# Side-chain recognition between a nanobody and an ArsR family regulator

The target is an ArsR family transcriptional regulator from Lactococcus.

Target sequence: MITIYYRNSCLSSRKAINWLNDHHIPYRKCSIDCVSSEDLSYMLRLTENGIDDIVKSTKRCTEDLYRKILRLQQMHFNEAVVYLSENAELLQTPLIVDHNKFLVGYHSENIRQFAPRYYRMSSIFLHQYKRQN

Starting nanobody, numbered sequentially along the chain: EVQLVESGGGLVKPGGSLRLSCAASGFTISSYVTAWFRQAPGKEREFVSAISRDGSTDYADSVKGRFTISRDNAKNSLYLQMNSLRAEDTAVYYCARSNLSFIVLDPEVFDYWGQGTLVTVSS

The two are predicted to dock like this:
């Protein structure tokens, strides 16, 4: 079962949810504010660059967010993961996980990893099969 | 103390049905992801089915459509209804608990396990 951690104000979260709905892919939806440190620890095993892959950019952030990201950078891993679970505003959304598949944000090519195997391999689905994304 | 105790295993003919139970103690079953795994002789432990905190379910492809996972929060118990049983379903069946919010197939993320119940499907 696919789980999507989302934020209501996030366009990428809406795009990802719409993509799953349009492809008739079942999923479970959770607010990012409810993510646990255990969930984050598991998802981080699936990242290439660890915490940097799931934390918001500092380029256009508020002063408060920037200070929290700097504080986070001073932490050891286990402390950082707990801090993120308590400060979910630092996290990028959506975070999409299914077993060993993981995606941060919306990406039209990479979200296809969540399509059923038969959809990717042999079956012709609707108008969107192999010509999109 | 967290404990999980499986029951309901036995000998059954191909095409038959069996219902496994897992009694949980020391935690509230609806607050965790709980799952059934199985291990056939000489094989690695493999995922069978799981139910998430919100009641969403998942199944291995080999059992989808034949097995149904459920729980009874009042009895703090997990169940596996197994229908259309096949010889390849012969295994020791385990229930397990994870503190993740989502279902994963990796047995290493499950922190507590029952001792197992044997299911034998044989003519």
């Amino acid at each position: 079962m696919i789980t999507i951690y989302y934020r209501n104000s996030c366009l990428s979260s809406r795009k990802a949810i719409n993509w799953l709905n349009d492809h008739h892919i079942p999923y479970r939806k959770c607010s990012i504010d409810c993510v646990s440190s255990e969930d984050l620890s598991y998802m981080l095993r699936l990242t290439e660059n660890g915490i940097d892959d799931i934390v918001k950019s500092t380029k256009r952030c508020t002063e408060d967010l920037y200070r929290k990201i700097l504080r986070l950078q001073q932490m050891h891993f286990n402390e950082a993961v707990v801090y993120l679970s308590e400060n979910a505003e630092l996290l990028q959304t959506p975070l999409i996980v299914d077993h060993n598949k993981f995606l941060v944000g919306y990406h039209s090519e990479n979200i296809r990893q969540f399509a059923p195997r038969y959809y990717r391999m042999s079956s012709i689905f609707l108008h969107q099969y192999k010509r999109q994304n | 103390e967290v404990q999980l105790v499986e029951s309901g295993g036995g000998l059954v003919k191909p095409g038959g049905s069996l219902r496994l139970s897992c009694a949980a103690s020391g935690f509230t079953i609806s607050s965790y992801v709980t799952a059934w795994f199985r291990q056939a002789p000489g094989k690695e432990r493999e995922f069978v089915s799981a139910i998430s905190r919100d009641g969403s379910t998942d199944y291995a492809d080999s059992v989808k459509g034949r097995f149904t996972i459920s729980r009874d929060n009042a009895k703090n118990s997990l169940y596996l209804q197994m229908n259309s049983l096949r010889a390849e379903d012969t295994a020791v069946y385990y229930c397990a608990r994870s503190n993740l919010s989502f279902i994963v197939l990796d047995p290493e993320v499950f922190d507590y396990w029952g001792q197992g119940t044997l299911v034998t499907v044989s003519s």

All structures and changes in binding described here come from a computational model that evaluates predicted interfaces, and none is measured.

## Round 1: p.Phe102Lys

The substitution p.Phe102Lys, in the binder's CDR3 loop, ranks far lower than the starting design. The phenyl ring lies against target Tyr5, Asp39, Tyr42 and Val97, whereas the lysine variant cannot be placed reliably on the target. Trading a flat hydrophobic ring for a flexible, charged chain is probably costly in this largely nonpolar site. The starting design remains the parent sequence.

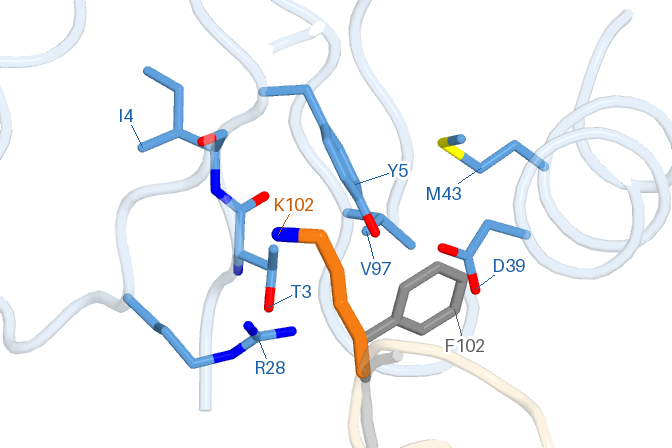
The p.Phe102Lys variant is overlaid on the parent's pose, with the old side chain in gray, the new one in orange and target residues, including Tyr5, Asp39 and Val97, in blue. The close-ups each come from a single predicted structure, whose polar contacts are dashed; the discussion ignores those that don't recur across predictions.

## Round 2: p.Asp54Gln

In CDR2, p.Asp54Gln is strongly disfavored by the calculation. Binder Asp54 rests against target Arg28 and forms a salt bridge with it. Glutamine can form hydrogen bonds but has no charge to offer the arginine. The variant's binding geometry is uncertain, so the importance of the ion pair is inferred from the parent sequence, which is retained.

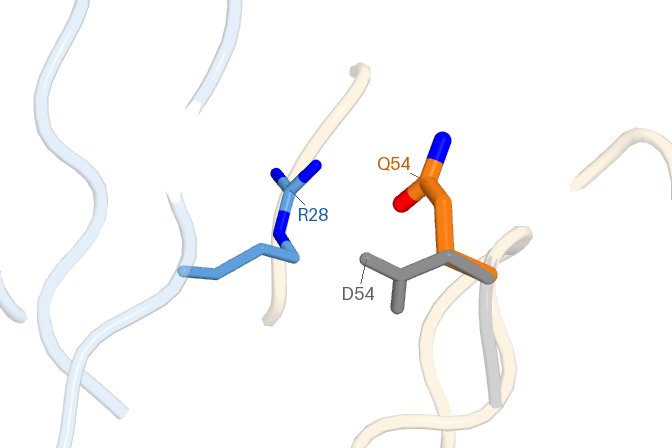
The p.Asp54Gln variant is superimposed on the parent's pose beside target Arg28.

## Round 3: p.Leu105Ser

The CDR3 substitution p.Leu105Ser is predicted to stabilize the complex. Leucine simply leans on target His99, while serine keeps that contact and adds a hydrogen bond from its backbone. Binder Phe47, in the framework, now reaches His99 as well. The smaller side chain may let the nanobody settle more closely around the histidine. This variant becomes the parent sequence.

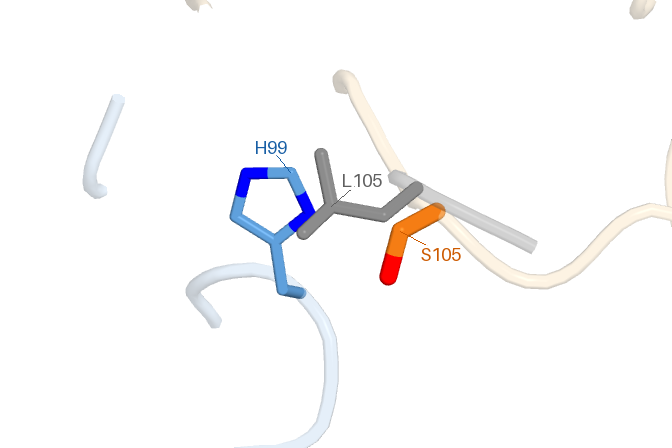
The p.Leu105Ser substitution is shown with target His99.

## Round 4: p.Asp106Lys

With p.Asp106Lys in CDR3, the design ranks lower. In the parent sequence, Asp106 forms a salt bridge with target Arg45. Lysine gives up this pairing and only grazes target Tyr42, Leu46 and Asn100. Such glancing contacts apparently cannot replace the attraction between opposite charges, and Asp106 stays.

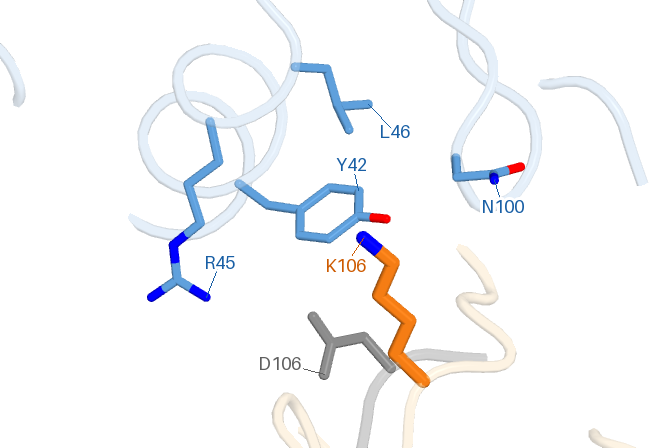
Target Tyr42, Arg45, Leu46 and Asn100 are drawn around p.Asp106Lys.

## Round 5: p.Val109Thr

The calculation is essentially indifferent to p.Val109Thr in CDR3. Valine and threonine have similar branched shapes, and both sit against target Tyr42. The contact seems to tolerate a hydroxyl in place of a methyl group when the shape is preserved. With no clear gain, the parent sequence keeps Val109.

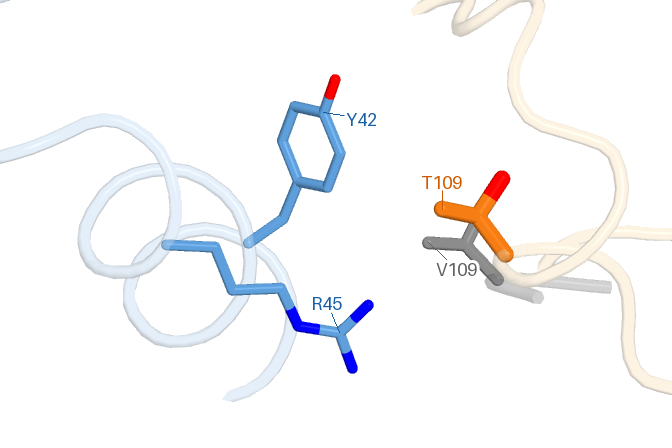
The p.Val109Thr substitution appears beside target Tyr42 and Arg45.

## Round 6: p.Ser105His

Introducing p.Ser105His into CDR3 is predicted to destabilize the complex. The new histidine still touches target His99, but the backbone hydrogen bond disappears. Binder Phe47 also loses contact with His99, and binder Asp58 loses its hydrogen bond to the backbone of target Met1, although it moves away from the like charge of target Asp98. As with leucine, a bulkier residue here seems to hinder a close fit. Ser105 is retained.

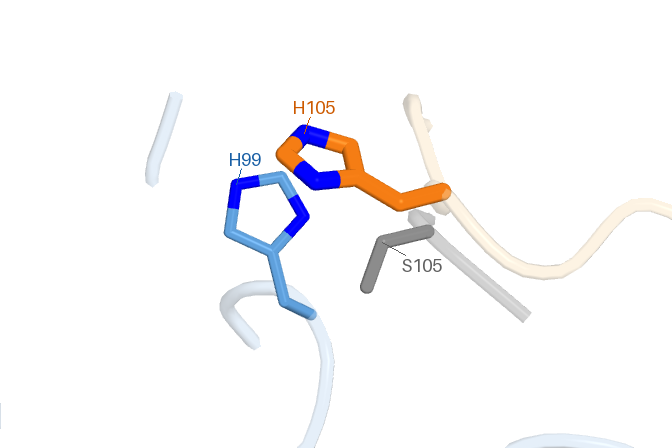
The p.Ser105His substitution is drawn next to target His99.

## Round 7: p.Ser52Thr

In CDR2, p.Ser52Thr is strongly favored by the calculation. Serine scarcely reaches target Arg28, whereas threonine, larger by a methyl group, fits against it. Elsewhere, binder Asp58 gains close contact with target Met1, and binder Ile103 now forms a hydrogen bond with target His99 that joins their backbones. The methyl group plausibly fills a small gap and helps seat the surrounding loops. Thr52 joins Ser105 in the parent sequence.

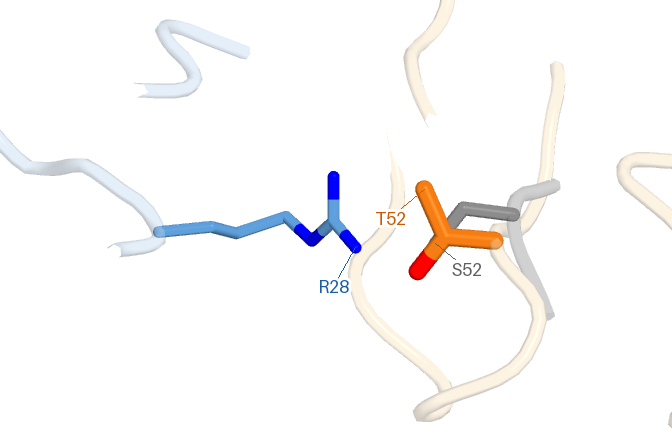
The p.Ser52Thr substitution is shown with target Arg28.

## Round 8: p.Asp58Tyr

The CDR2 variant p.Asp58Tyr ranks far lower and is set aside. Binder Asp58 touches target Met1 and forms hydrogen bonds with the Met1 backbone and with target His99. Tyrosine would remove a negative charge near target Asp98, but the model finds no dependable arrangement for this complex. The small carboxylate's hydrogen bonds may outweigh that repulsion, or the ring may be too large for the space.

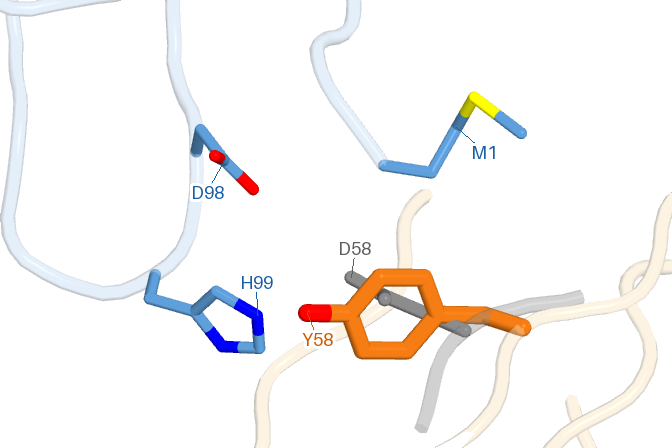
Target Met1, Asp98 and His99 are drawn around p.Asp58Tyr.

## Round 9: p.Phe102Leu

The calculation disfavors p.Phe102Leu in CDR3. In the current parent sequence, Phe102 nestles among target Thr3, Tyr5, Asp39, Tyr42, Met43 and Val97. Leucine no longer reaches Tyr42 or Met43. The contact of binder Ser56 with target Met1 is also lost, as is the bond between the backbones of binder Ile103 and target His99. Leucine is suitably nonpolar but appears to underfill the pocket, so Phe102 stays.

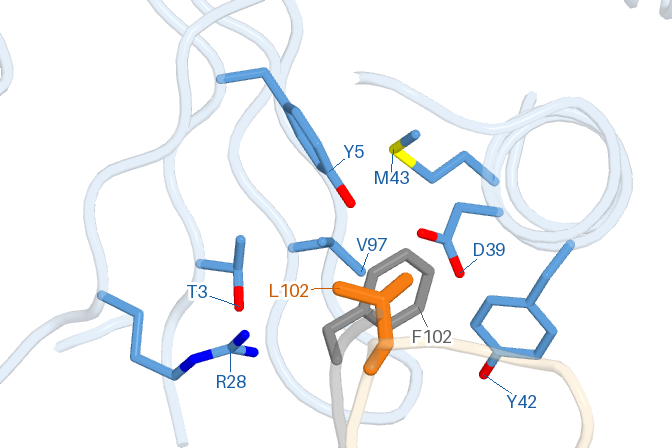
The p.Phe102Leu substitution is shown among target residues including Tyr5, Tyr42, Met43 and Val97.

## Round 10: p.Thr52Tyr

Placing p.Thr52Tyr in CDR2 is predicted to destabilize the complex greatly. Tyrosine maintains contact with target Arg28 and extends to target Met1, forming a hydrogen bond with its backbone. However, binder Ser56 parts from Arg28, and binder Ile103 loses its backbone pairing with target His99. The large ring probably makes its own contacts at the expense of its neighbors' fit. Thr52 is kept.

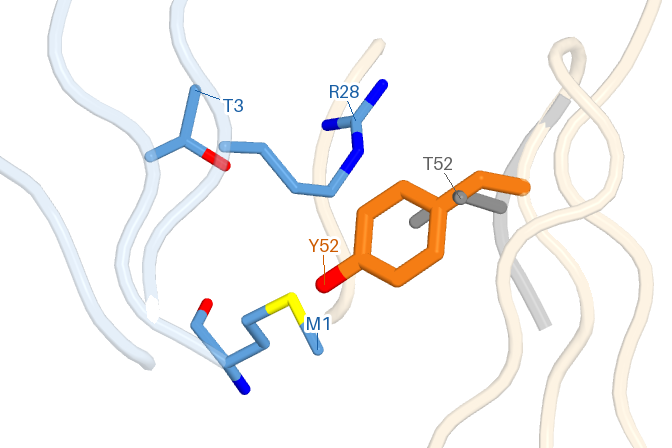
The p.Thr52Tyr substitution appears with target Met1, Thr3 and Arg28.

## Round 11: p.Phe102Tyr

With p.Phe102Tyr in CDR3, the design ranks far lower. Tyrosine preserves the ring's contacts except that with target Met43, and binder Ser101 gains a hydrogen bond to target Tyr5. These modest changes do not explain so large a drop. One possibility is that the added hydroxyl is costly to bury in this pocket. The parent sequence is unchanged.

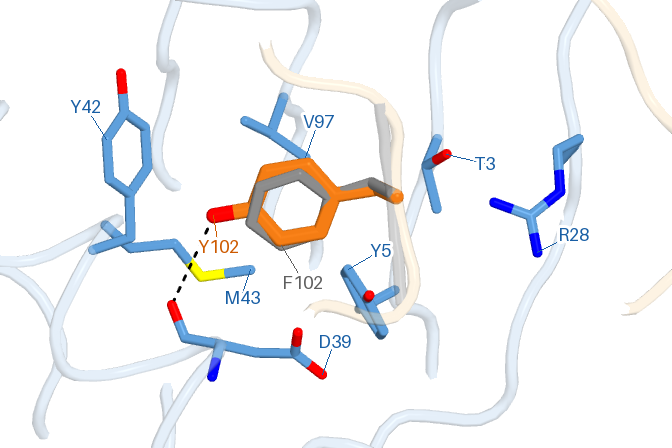
Target residues including Tyr5, Asp39, Tyr42 and Met43 surround p.Phe102Tyr.

## Round 12: p.Phe102Ser

At the same position, p.Phe102Ser is heavily disfavored by the calculation and is not carried forward. Phenylalanine spans the pocket between target Tyr5, Tyr42, Met43 and Val97, while the serine variant has no well-defined binding mode. A short polar side chain would presumably leave most of that surface uncovered.

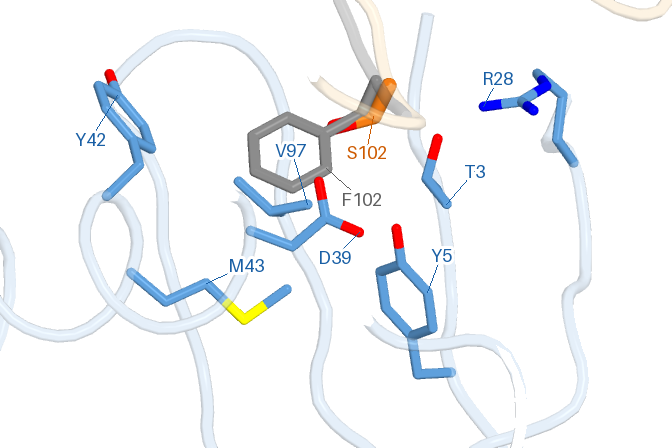
The p.Phe102Ser variant is overlaid on the parent's pose near target Tyr5, Tyr42, Met43 and Val97.

## Round 13: p.Phe102His

A large destabilization is predicted for p.Phe102His. Histidine touches target Thr3, Asp39 and Val97 and forms a hydrogen bond with Tyr5, but it lacks phenylalanine's contacts with Tyr42 and Met43. As with leucine, binder Ser56 leaves target Met1, and binder Ile103 loses its backbone pairing with target His99. Histidine fares worse than leucine despite similar losses, which suggests that polarity adds to the cost of an incomplete fit. Phe102 remains.

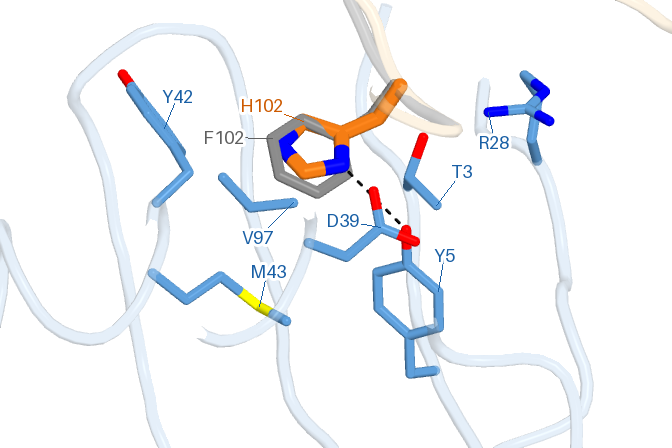
The p.Phe102His substitution is drawn with target residues including Thr3, Tyr5, Asp39 and Val97.

## Round 14: p.Leu100Asp

The CDR3 substitution p.Leu100Asp ranks far below the parent sequence and is dropped. Binder Leu100 lies against Glu38 and Tyr42 on a target helix, and with aspartate the placement of the nanobody becomes uncertain. The substitution likely both removes nonpolar contact and brings a negative charge close to target Glu38 and Asp39.

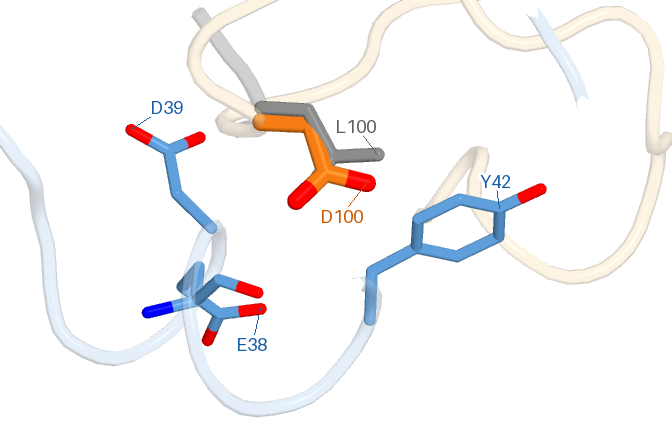
The p.Leu100Asp variant is superimposed on the parent's pose beside target Glu38, Asp39 and Tyr42.

## Round 15: p.Asn99Asp

Next door in CDR3, p.Asn99Asp is disfavored by the calculation. The neutral asparagine only brushes target Glu38. Aspartate makes fuller contact, but in doing so sets one carboxylate beside another. Because asparagine and aspartate are nearly the same size, charge repulsion is the likeliest cause. The binder keeps Asn99.

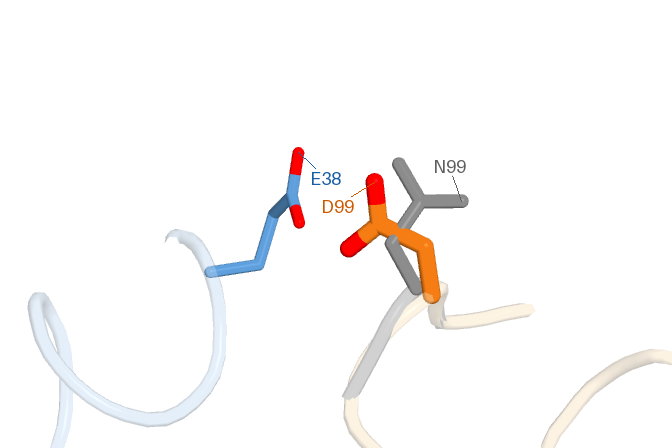
The p.Asn99Asp substitution is shown with target Glu38.

## Round 16: p.Leu100Gly

The calculation strongly disfavors p.Leu100Gly in CDR3. Glycine has no side chain to take over leucine's contacts with target Glu38 and Tyr42, and no trustworthy model of the complex emerges. Since glycine adds no charge, the result suggests that leucine's bulk matters in itself, although greater loop flexibility could also contribute. Leu100 is retained.

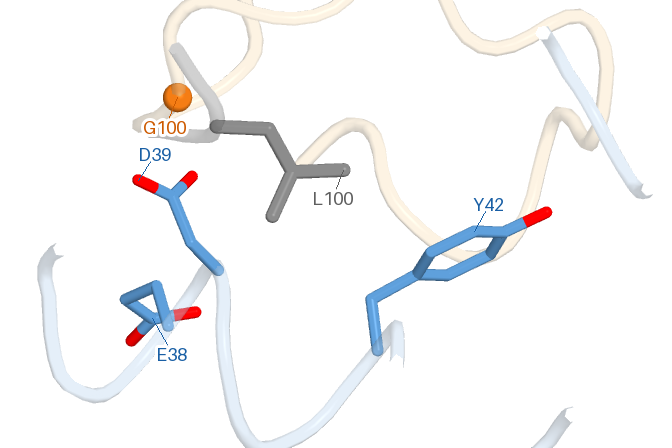
The p.Leu100Gly variant is laid over the parent's pose with target Glu38, Asp39 and Tyr42.

## Round 17: p.Asp54Tyr

In CDR2, p.Asp54Tyr is predicted to destabilize the complex severely. Tyrosine lies against target Arg28 but cannot reproduce the salt bridge. Binder Thr52 and Ser56 both lose contact with Arg28, and binder Asp58 no longer rests on target Met1, while binder Ile103 gains contact with target His99. Together with the glutamine variant, this points to a need for negative charge here. Asp54 stays.

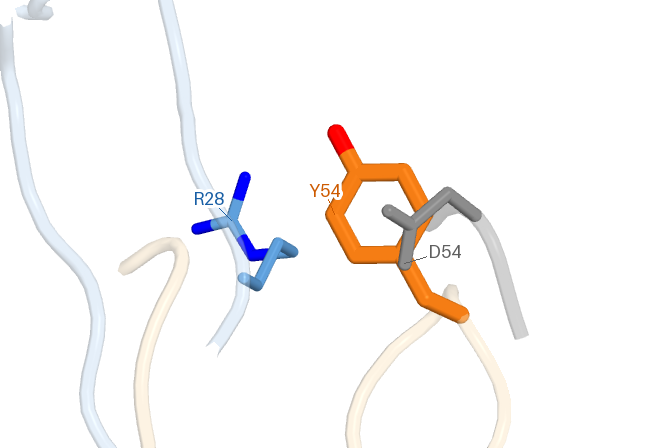
The p.Asp54Tyr substitution appears beside target Arg28.

## Round 18: p.Phe102Lys

Made in a parent sequence that now carries Thr52 and Ser105, p.Phe102Lys again ranks far lower. The phenyl ring's contacts now include target Thr3 and Met43, and the lysine variant once more lacks a reliable orientation. The predicted gains elsewhere apparently cannot compensate for replacing this ring with a charged chain, and the variant is discarded.

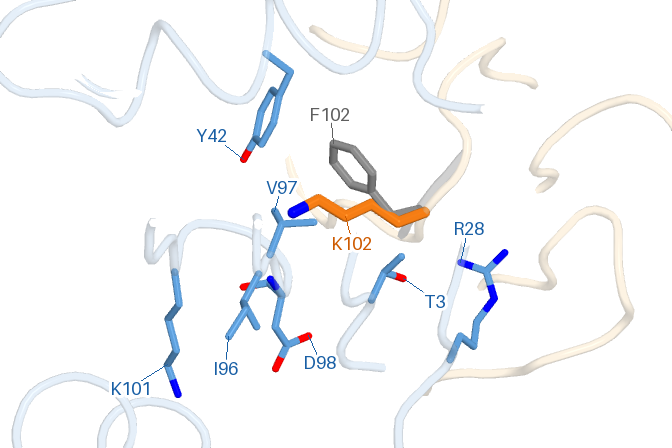
The p.Phe102Lys variant is overlaid on the parent's pose among target residues including Thr3, Tyr42, Val97 and Asp98.

## The resulting design and the target's preferences

The best design of the series carries p.Ser52Thr + p.Leu105Ser. It ranks far higher than the starting nanobody, and its interface is predicted with confidence.

Final sequence: EVQLVESGGGLVKPGGSLRLSCAASGFTISSYVTAWFRQAPGKEREFVSAITRDGSTDYADSVKGRFTISRDNAKNSLYLQMNSLRAEDTAVYYCARSNLSFIVSDPEVFDYWGQGTLVTVSS

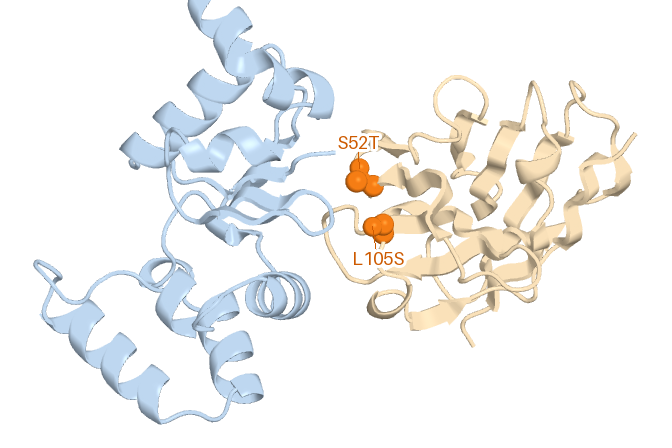
The whole final complex is shown with the target in pale blue, the binder in pale orange and the side chains of p.Ser52Thr + p.Leu105Ser as orange spheres.

The predictions favor a binder built around a nonpolar anchor in CDR3. Binder Phe102 occupies a pocket between the target's strand residues Thr3, Tyr5 and Val97 and its helical residues Asp39, Tyr42 and Met43. Leucine ranks lower there, and tyrosine, histidine, serine and lysine rank far lower. Binder Leu100 adds hydrophobic bulk against target Glu38 and Tyr42, while binder position 109 accepts valine or threonine about equally.

Around this anchor, the calculation favors aspartates with specific partners: binder Asp54 with target Arg28, binder Asp106 with target Arg45, and binder Asp58 with target Met1 and His99. It also favors compact side chains at the close-fitting sites, with threonine at binder position 52 against target Arg28 and serine at binder position 105 beside target His99.

The predictions argue against replacing those aspartates, putting rings at binder positions 52 or 105, removing the side chain of binder Leu100, or adding negative charge at binder positions 99 and 100 near target Glu38. An extra hydrogen bond is not enough to make a substitution favorable when it comes with a disturbed fit nearby or a polar group in the phenylalanine pocket.